The target is a putative bacterial endonuclease.

Target sequence: MNATFYILYSNDADKYYIGHTTEPIKERLRKHLSNHDGFTAKYKDWTIIYTEEYATKELAYQRERQVKAWKSRKKIARFFFYF

Starting antibody Fv, numbered sequentially along each chain: VH: QVQLVQSGAEVKKPGSSVKVSCKASGGTSSTSRYSWVRQAPGQGLEWMGWIIAISDTTNYAQKFQGRVIITADESSNTAYMELNSLKSEDTAVYYCAKKLQKRGTSPSLDIDPFKIIWGQGTMVTVSS VL: DIVLTQTPLSLPVSLGDQASISCRSSQSHVDSDGDTVMHWYLQKPGQSPKLLIYKESNRASGVPDRFSGSGSGTDFTLKISRVEAEDLGVYFCSQAHSIKYKTFGAGTKLELK

Co-folded model of the target and the binder:
Amino acid sequence: MNATFYILYSNDADKYYIGHTTEPIKERLRKHLSNHDGFTAKYKDWTIIYTEEYATKELAYQRERQVKAWKSRKKIARFFFYF
Amino acid sequence: QVQLVQSGAEVKKPGSSVKVSCKASGGTSSTSRYSWVRQAPGQGLEWMGWIIAISDTTNYAQKFQGRVIITADESSNTAYMELNSLKSEDTAVYYCAKKLQKRGTSPSLDIDPFKIIWGQGTMVTVSS
Amino acid sequence: DIVLTQTPLSLPVSLGDQASISCRSSQSHVDSDGDTVMHWYLQKPGQSPKLLIYKESNRASGVPDRFSGSGSGTDFTLKISRVEAEDLGVYFCSQAHSIKYKTFGAGTKLELK
């Protein structure tokens, strides 16, 4: 068991990024900030704002797909940041 | 099981600062956030901010920007809230809280309520 | 900012009564698509707040089925079908509208007549 569903936020972009990883979350964030070709490469102020732990990569990926399917930043804010 | 234990009550003078600690025990995740909420006597709850300890990511309520500093020490599982330039209206009980989720659950079964655990509260009295 | 308005602020009851508590979310800073997530907390005398209802109508673990939540859009209601002594305290509604802001209602004190 060692997978993390996570949400990043960039103030400069005013955007969320939805992902999952089996790596330590600090290492995954570091790769986002250093990646020149990905969605997150345009902005350098990404921070972790939400995480959920899952037993397997497959479960974390299923969660990522669920949330991406909402296609609604309002729903993300309302469902994940209530505390 | 999981508990949050806060530092003891404090009496402070206007213009001074207070730093309240919140120690987590019972195996909490360093990737979950510590939230700080206060409650003035006879009043409602007021959210102050949060920190994610592993990355030192913080967010503060606008009302407290410039006066509040929230920090965490991963190694001791302890978060801190420091409030500066105290005024009498800062007299309140200060709470830390964490959201817990079940480990190993399926996303489709994650309709279980997240547990939010609260510290016991720390009374801070600001008086001259 | 979102403002949550609870009514009533004080609700005197007799044990066994039905109780109903309202929470209204302002629309000055929130899109009115009707997809609002409201939570309810109970703070018993001398205790920390505890989550009671999450996502409008789901009871937290260990919460008796006499508690129910409902509502959508901007209007939300918490009901207690038969008030018991352990239900006395202050009820707060809560909503988040951004990563920086969480809002609580002012509270409704459920107390004996």

All structures and binding effects here are a model's predictions, presumably reasonable but never measured.

The first mutant is heavy Pro107Leu, at a CDR-H3 proline that rests against target Tyr54, Leu59, Gln62 and Arg63. The change is predicted to be neutral, so the starting design remains the running best. Leucine touches only Gln62 and Arg63, which suggests that the proline's other contacts are dispensable.

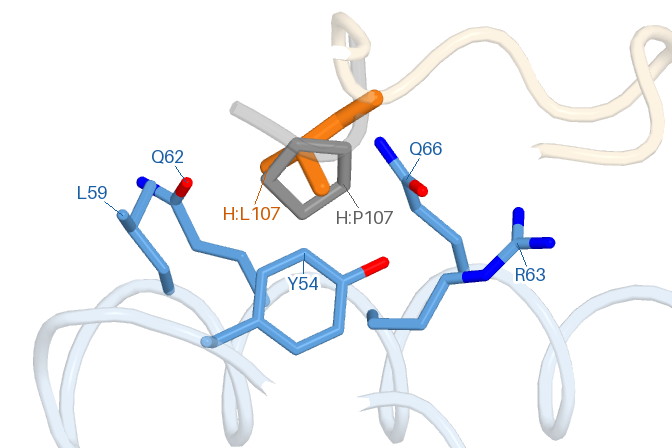
Heavy Pro107Leu near target Tyr54, Leu59, Gln62, Arg63 and Gln66, with the old side chain gray, the new one orange and target residues blue. In every panel, a dashed line is a polar contact in that particular model; the text follows the consensus of the predictions, so the two can differ.

Heavy Arg33Tyr replaces a CDR-H1 arginine that hydrogen-bonds to the backbone of target Ile49. The mutant scores level with the running best and is set aside. Tyrosine keeps the bond and also packs against Ile49, so a positive charge seems unnecessary here.

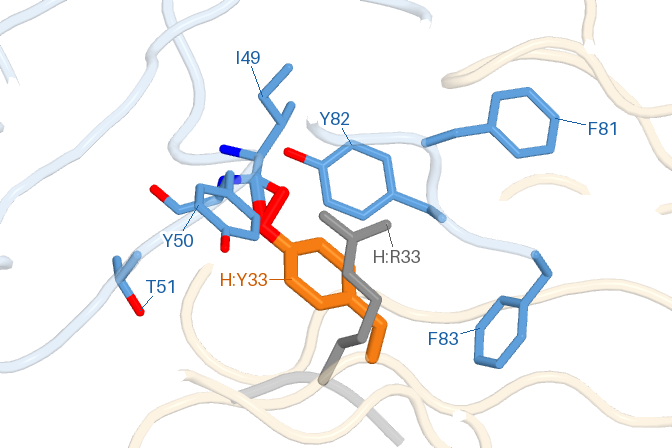
Heavy Arg33Tyr beside target Ile49, Tyr50, Thr51 and Phe81 to Phe83.

In CDR-H3, heavy Gly104Ser alters a glycine that grazes target Met1, Glu53, Ala55 and Leu59. Predicted affinity is essentially unchanged, and glycine stays. Serine finds no lasting partner, perhaps because it is too short.

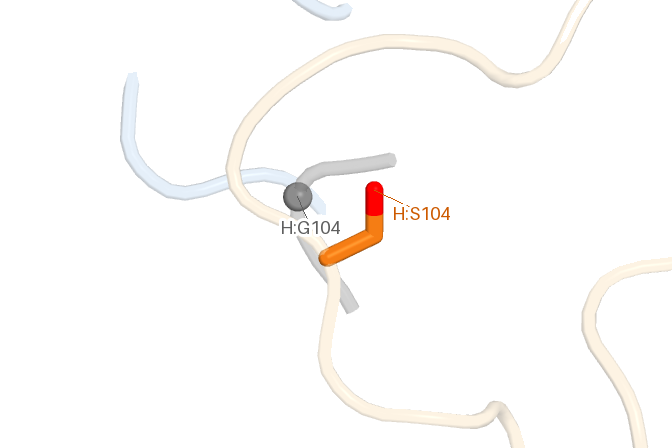
Heavy Gly104Ser, with no target residue close enough to draw.

The next mutant pairs heavy Ser55His with heavy Lys98Arg. The serine, in CDR-H2, brushes target Lys26 and Ile48, while the lysine has no stable target contact. This mutant scores below the running best and is dropped. Histidine reaches target Leu29 and Thr47, and arginine stays out of contact. The added packing does not explain the decline, and either change could be responsible.

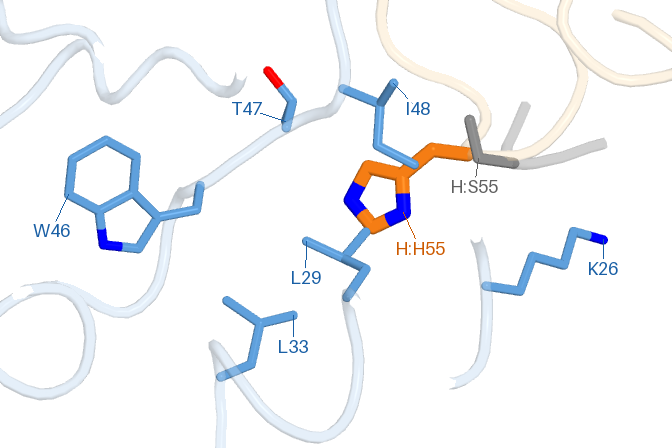
Heavy Ser55His near target Lys26, Leu29, Leu33, Thr47 and Ile48.

Heavy Ser32Tyr enlarges a CDR-H1 residue that has no regular partner on the target. By the model, the mutant is about as likely to bind as before, and it is not kept. The new ring lies against target Tyr50, but light Ile99 loses target Phe81, so gains and losses may cancel.

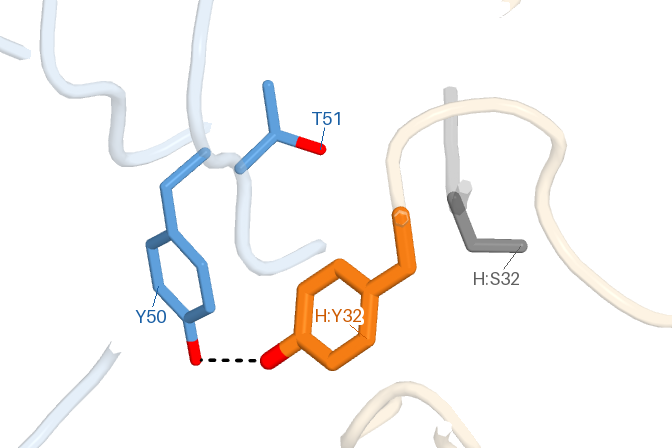
Heavy Ser32Tyr beside target Tyr50 and Thr51.

Heavy Arg33Leu returns to the arginine that bonds to the backbone of target Ile49. The predicted effect is neutral, and arginine is retained. Leucine gives up the bond and packs against target Phe83. With three quite different side chains scoring alike, this position appears tolerant.

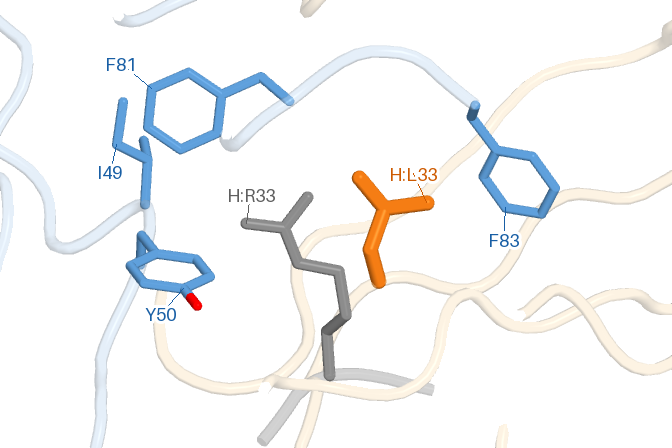
Heavy Arg33Leu near target Ile49, Tyr50, Phe81 and Phe83.

Light Val30Asp puts a negative charge at a CDR-L1 position with no steady hold on the target. It scores about the same as the running best and goes no further. Aspartate also lacks a partner, which probably explains the indifference.

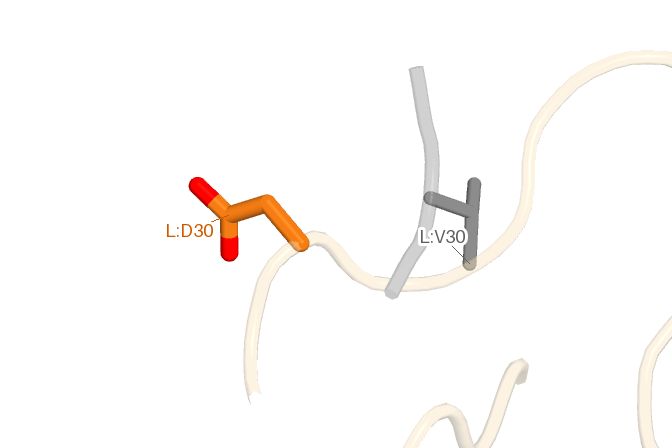
Light Val30Asp, with no target residue within drawing range.

Heavy Ser35Phe and heavy Ser106Ile are tried together. Ser35 sits against target Phe83, and Ser106 skims target Tyr54 and Leu59. Predicted affinity holds steady, and both serines stay. The new phenylalanine still meets Phe83, while isoleucine only grazes target Leu59 and Gln62. The extra hydrophobic bulk apparently finds little more to grip.

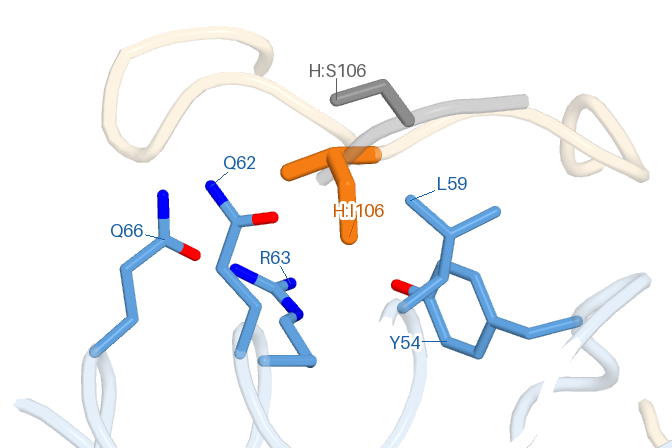
Heavy Ser106Ile near target Tyr54, Leu59, Gln62, Arg63 and Gln66.

Another mutant combines heavy Arg103Ile with light Asp31Glu. The arginine hardly reaches target Met1, whereas the aspartate packs against target Lys74 and forms a salt bridge with it. The pair is predicted to be neutral and is left behind. Neither new residue stays in touch with the target, suggesting that this salt bridge contributes little.

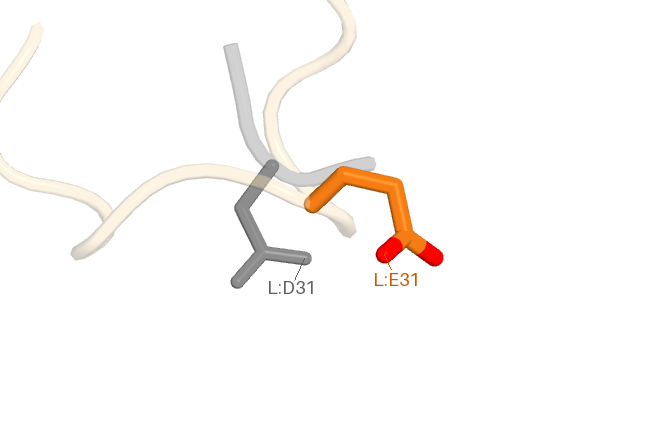
Light Asp31Glu, with no target residue near enough to show.

Heavy Gly104His comes with light Ile99Phe. The glycine makes only glancing contacts, while the isoleucine, in CDR-L3, nestles among target Tyr9, Tyr16, Ile49 and Phe81. This mutant scores above the starting design and becomes the running best. Histidine packs against target Tyr54, and phenylalanine keeps all of the isoleucine's partners. A flat ring plausibly suits each of these aromatic surroundings, though the gain cannot be divided between the changes.

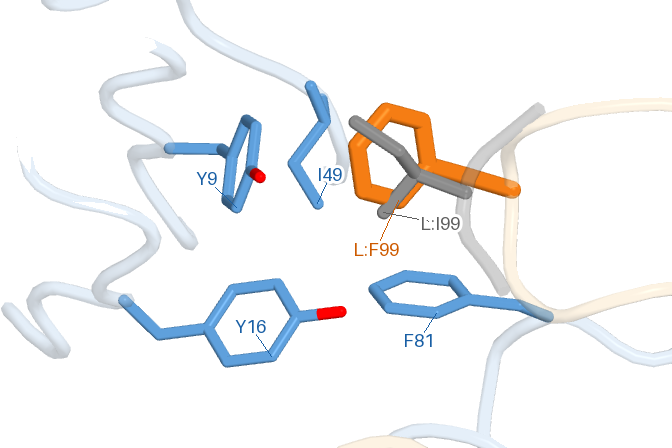
Light Ile99Phe among target Tyr9, Tyr16, Ile49 and Phe81.

On this new background, heavy Ser108Lys accompanies the reversion light Phe99Ile. The serine's backbone hydrogen-bonds to target Arg63, and the phenylalanine occupies the aromatic patch. Predicted affinity is lower, so the running best stands. Lysine forms a salt bridge with target Glu52 but lies close to the positive Arg63. Isoleucine lets go of target Tyr9 and Tyr16, and heavy Asp56 loses its salt bridge to target Lys26. Both repulsion and poorer packing may contribute.

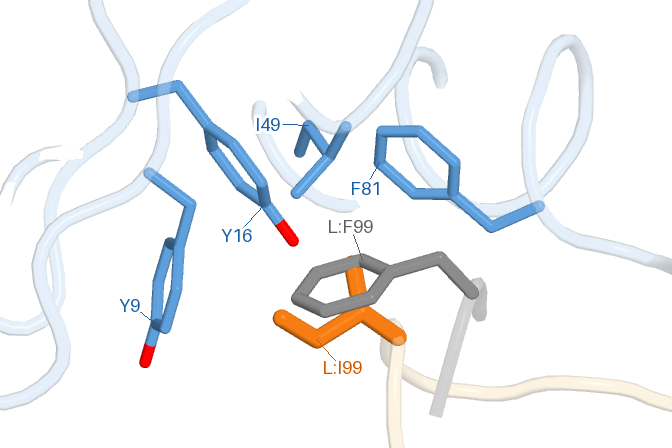
Light Phe99Ile with target Tyr9, Tyr16, Ile49 and Phe81.

Heavy His104Leu and heavy Ser108Asn replace the residues contacting target Tyr54 and Arg63, respectively. The model finds binding neither more nor less likely, and the changes are not adopted. Leucine packs against target Glu52 and Tyr54, its backbone pairing with those of target Glu53 and Ala55, while asparagine has no lasting contact. Position 104 therefore seems not to require a ring.

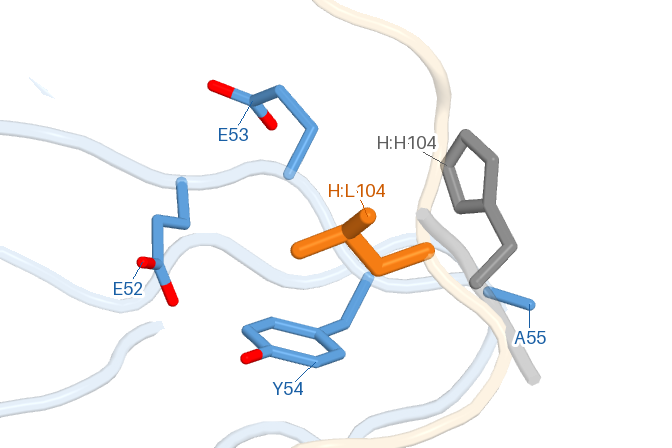
Heavy His104Leu along target Glu52, Glu53, Tyr54 and Ala55.

Light Ser98Phe and light Lys100Trp bring two large rings into CDR-L3. The serine hydrogen-bonds to target Tyr16, and the lysine lies near the like-charged target Arg73. The combination is predicted to be deleterious and is discarded. Phenylalanine packs against target Tyr16, Ile49 and Ala77, and tryptophan hydrogen-bonds to target Asn11. However, the antibody shifts on the target, losing the bond from heavy Arg33 to the target Phe83 backbone and the salt bridge from heavy Asp56 to target Lys26. The rings may be too bulky for the earlier fit.

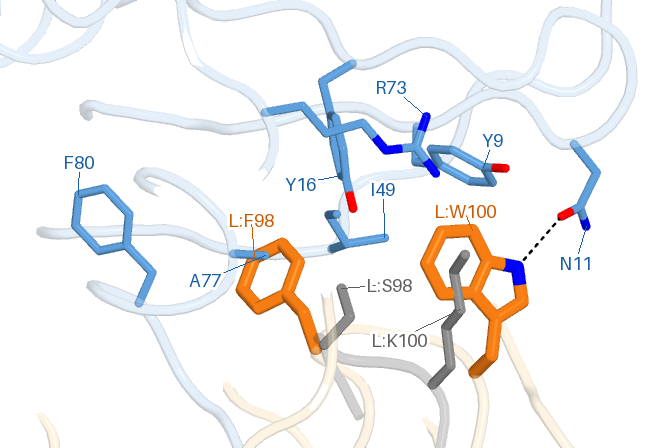
Light Ser98Phe and Lys100Trp near target Tyr9, Asn11, Tyr16, Ile49, Arg73 and Ala77.

Light Lys55Gly is paired with light Ala96Arg. The lysine, in CDR-L2, bonds to the backbone of target Arg78 and packs against target Tyr82, which the alanine just brushes. By the model this mutant is less likely to bind, and the running best is unchanged. Glycine bonds to Arg78 through its own backbone but cannot cover Tyr82. Arginine packs against target Ala77 and Phe81 and bonds to the latter's backbone. Heavy Arg33 and Asp56 again lose the same bonds. Uncovering Tyr82, or forcing a long charged side chain beside it, could account for the decline.

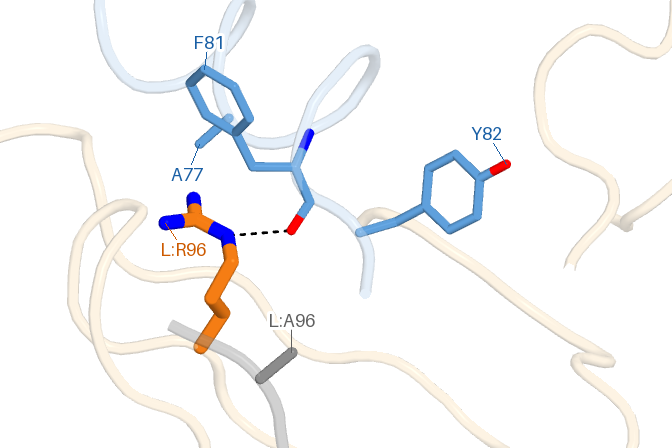
Light Ala96Arg beside target Ala77, Phe81 and Tyr82.

Heavy Ile52Leu and heavy Pro113Lys alter a CDR-H2 residue resting on target Ile49 and a CDR-H3 residue without steady target contact. Predicted affinity is higher, making this the running best. Leucine covers both target Ile48 and Ile49, the new lysine has no partner, and light Lys100 gains a hydrogen bond to target Tyr9. Leucine's branching may fit this hydrophobic strand better, or removing the proline may let CDR-H3 settle differently.

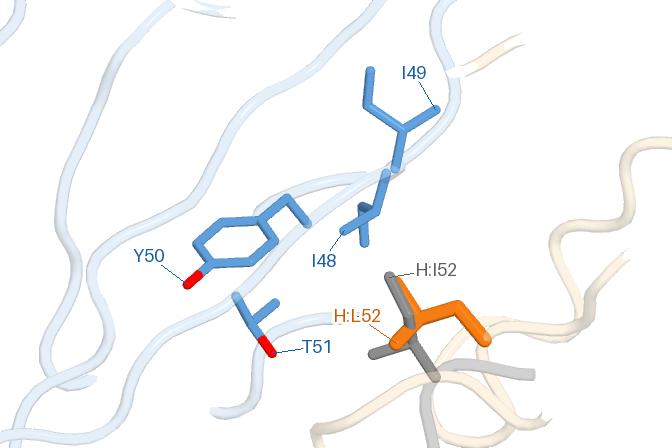
Heavy Ile52Leu against target Ile48, Ile49, Tyr50 and Thr51.

Light Thr36Leu changes a CDR-L1 threonine that only skims target Arg78. It is predicted to be beneficial and is carried forward. Leucine makes just as little contact, but heavy Leu109 now packs against target Gln66 and Trp70, and light Ser32 against target Arg73. The benefit is probably indirect, perhaps through loop positioning.

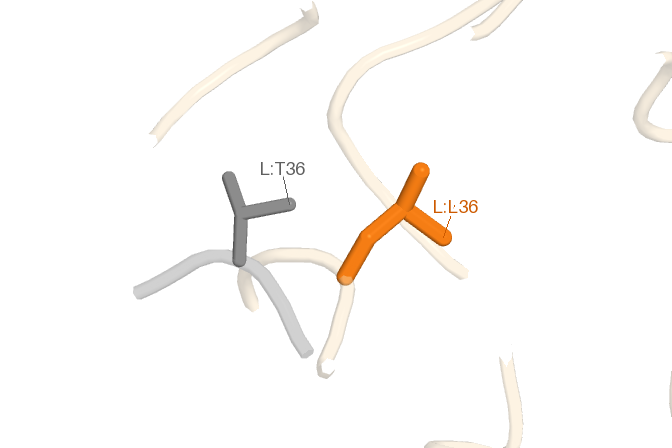
Light Thr36Leu, with no target residue close enough to appear.

This mutant is the best overall, carrying heavy Ile52Leu, Gly104His and Pro113Lys with light Thr36Leu and Ile99Phe. It scores far above the starting design, and its interface is confidently predicted.

Final sequence: VH: QVQLVQSGAEVKKPGSSVKVSCKASGGTSSTSRYSWVRQAPGQGLEWMGWILAISDTTNYAQKFQGRVIITADESSNTAYMELNSLKSEDTAVYYCAKKLQKRHTSPSLDIDKFKIIWGQGTMVTVSS VL: DIVLTQTPLSLPVSLGDQASISCRSSQSHVDSDGDLVMHWYLQKPGQSPKLLIYKESNRASGVPDRFSGSGSGTDFTLKISRVEAEDLGVYFCSQAHSFKYKTFGAGTKLELK

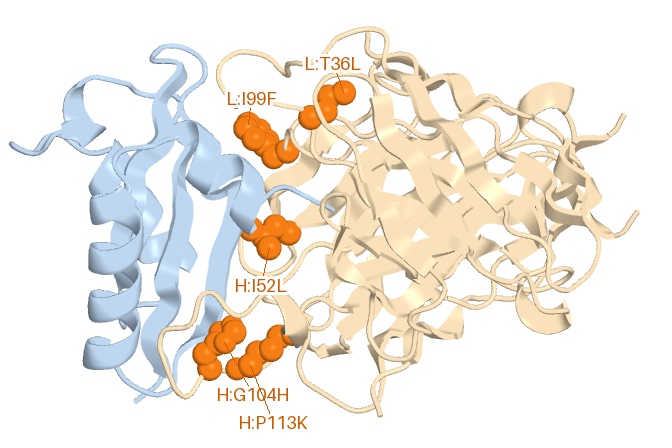
The final complex, with the target pale blue, the binder pale orange and the changed side chains as orange spheres.

For this target, the predictions favor a binder that encloses the aromatic tail: light His39, Lys55, Ala96 and heavy Phe114 around target Tyr82, and heavy Ser35, Ala97, Ile116 and light Lys102 around target Phe83. They favor hydrophobic side chains such as heavy Trp50 and Leu52 on the target's Ile48 and Ile49 strand, and an aromatic one at light 99 among target Tyr9, Tyr16, Ile49 and Phe81. Histidine or leucine at heavy 104 covers target Tyr54, while heavy Leu109 lies against target Trp70. Leucine is preferred to threonine at light 36, the only retained change tested alone.

Acidic side chains complement the target's basic helices, with heavy Asp56 at target Lys26, light Asp33 at target Arg73 and light Glu56 at target Arg78. The predictions argue against lysine near target Arg63, large side chains crowded around light Phe99, stripping the side chain from light Lys55, and combining heavy Ser55His with Lys98Arg. Each of these cautions comes from a double mutant, so no single change can be blamed.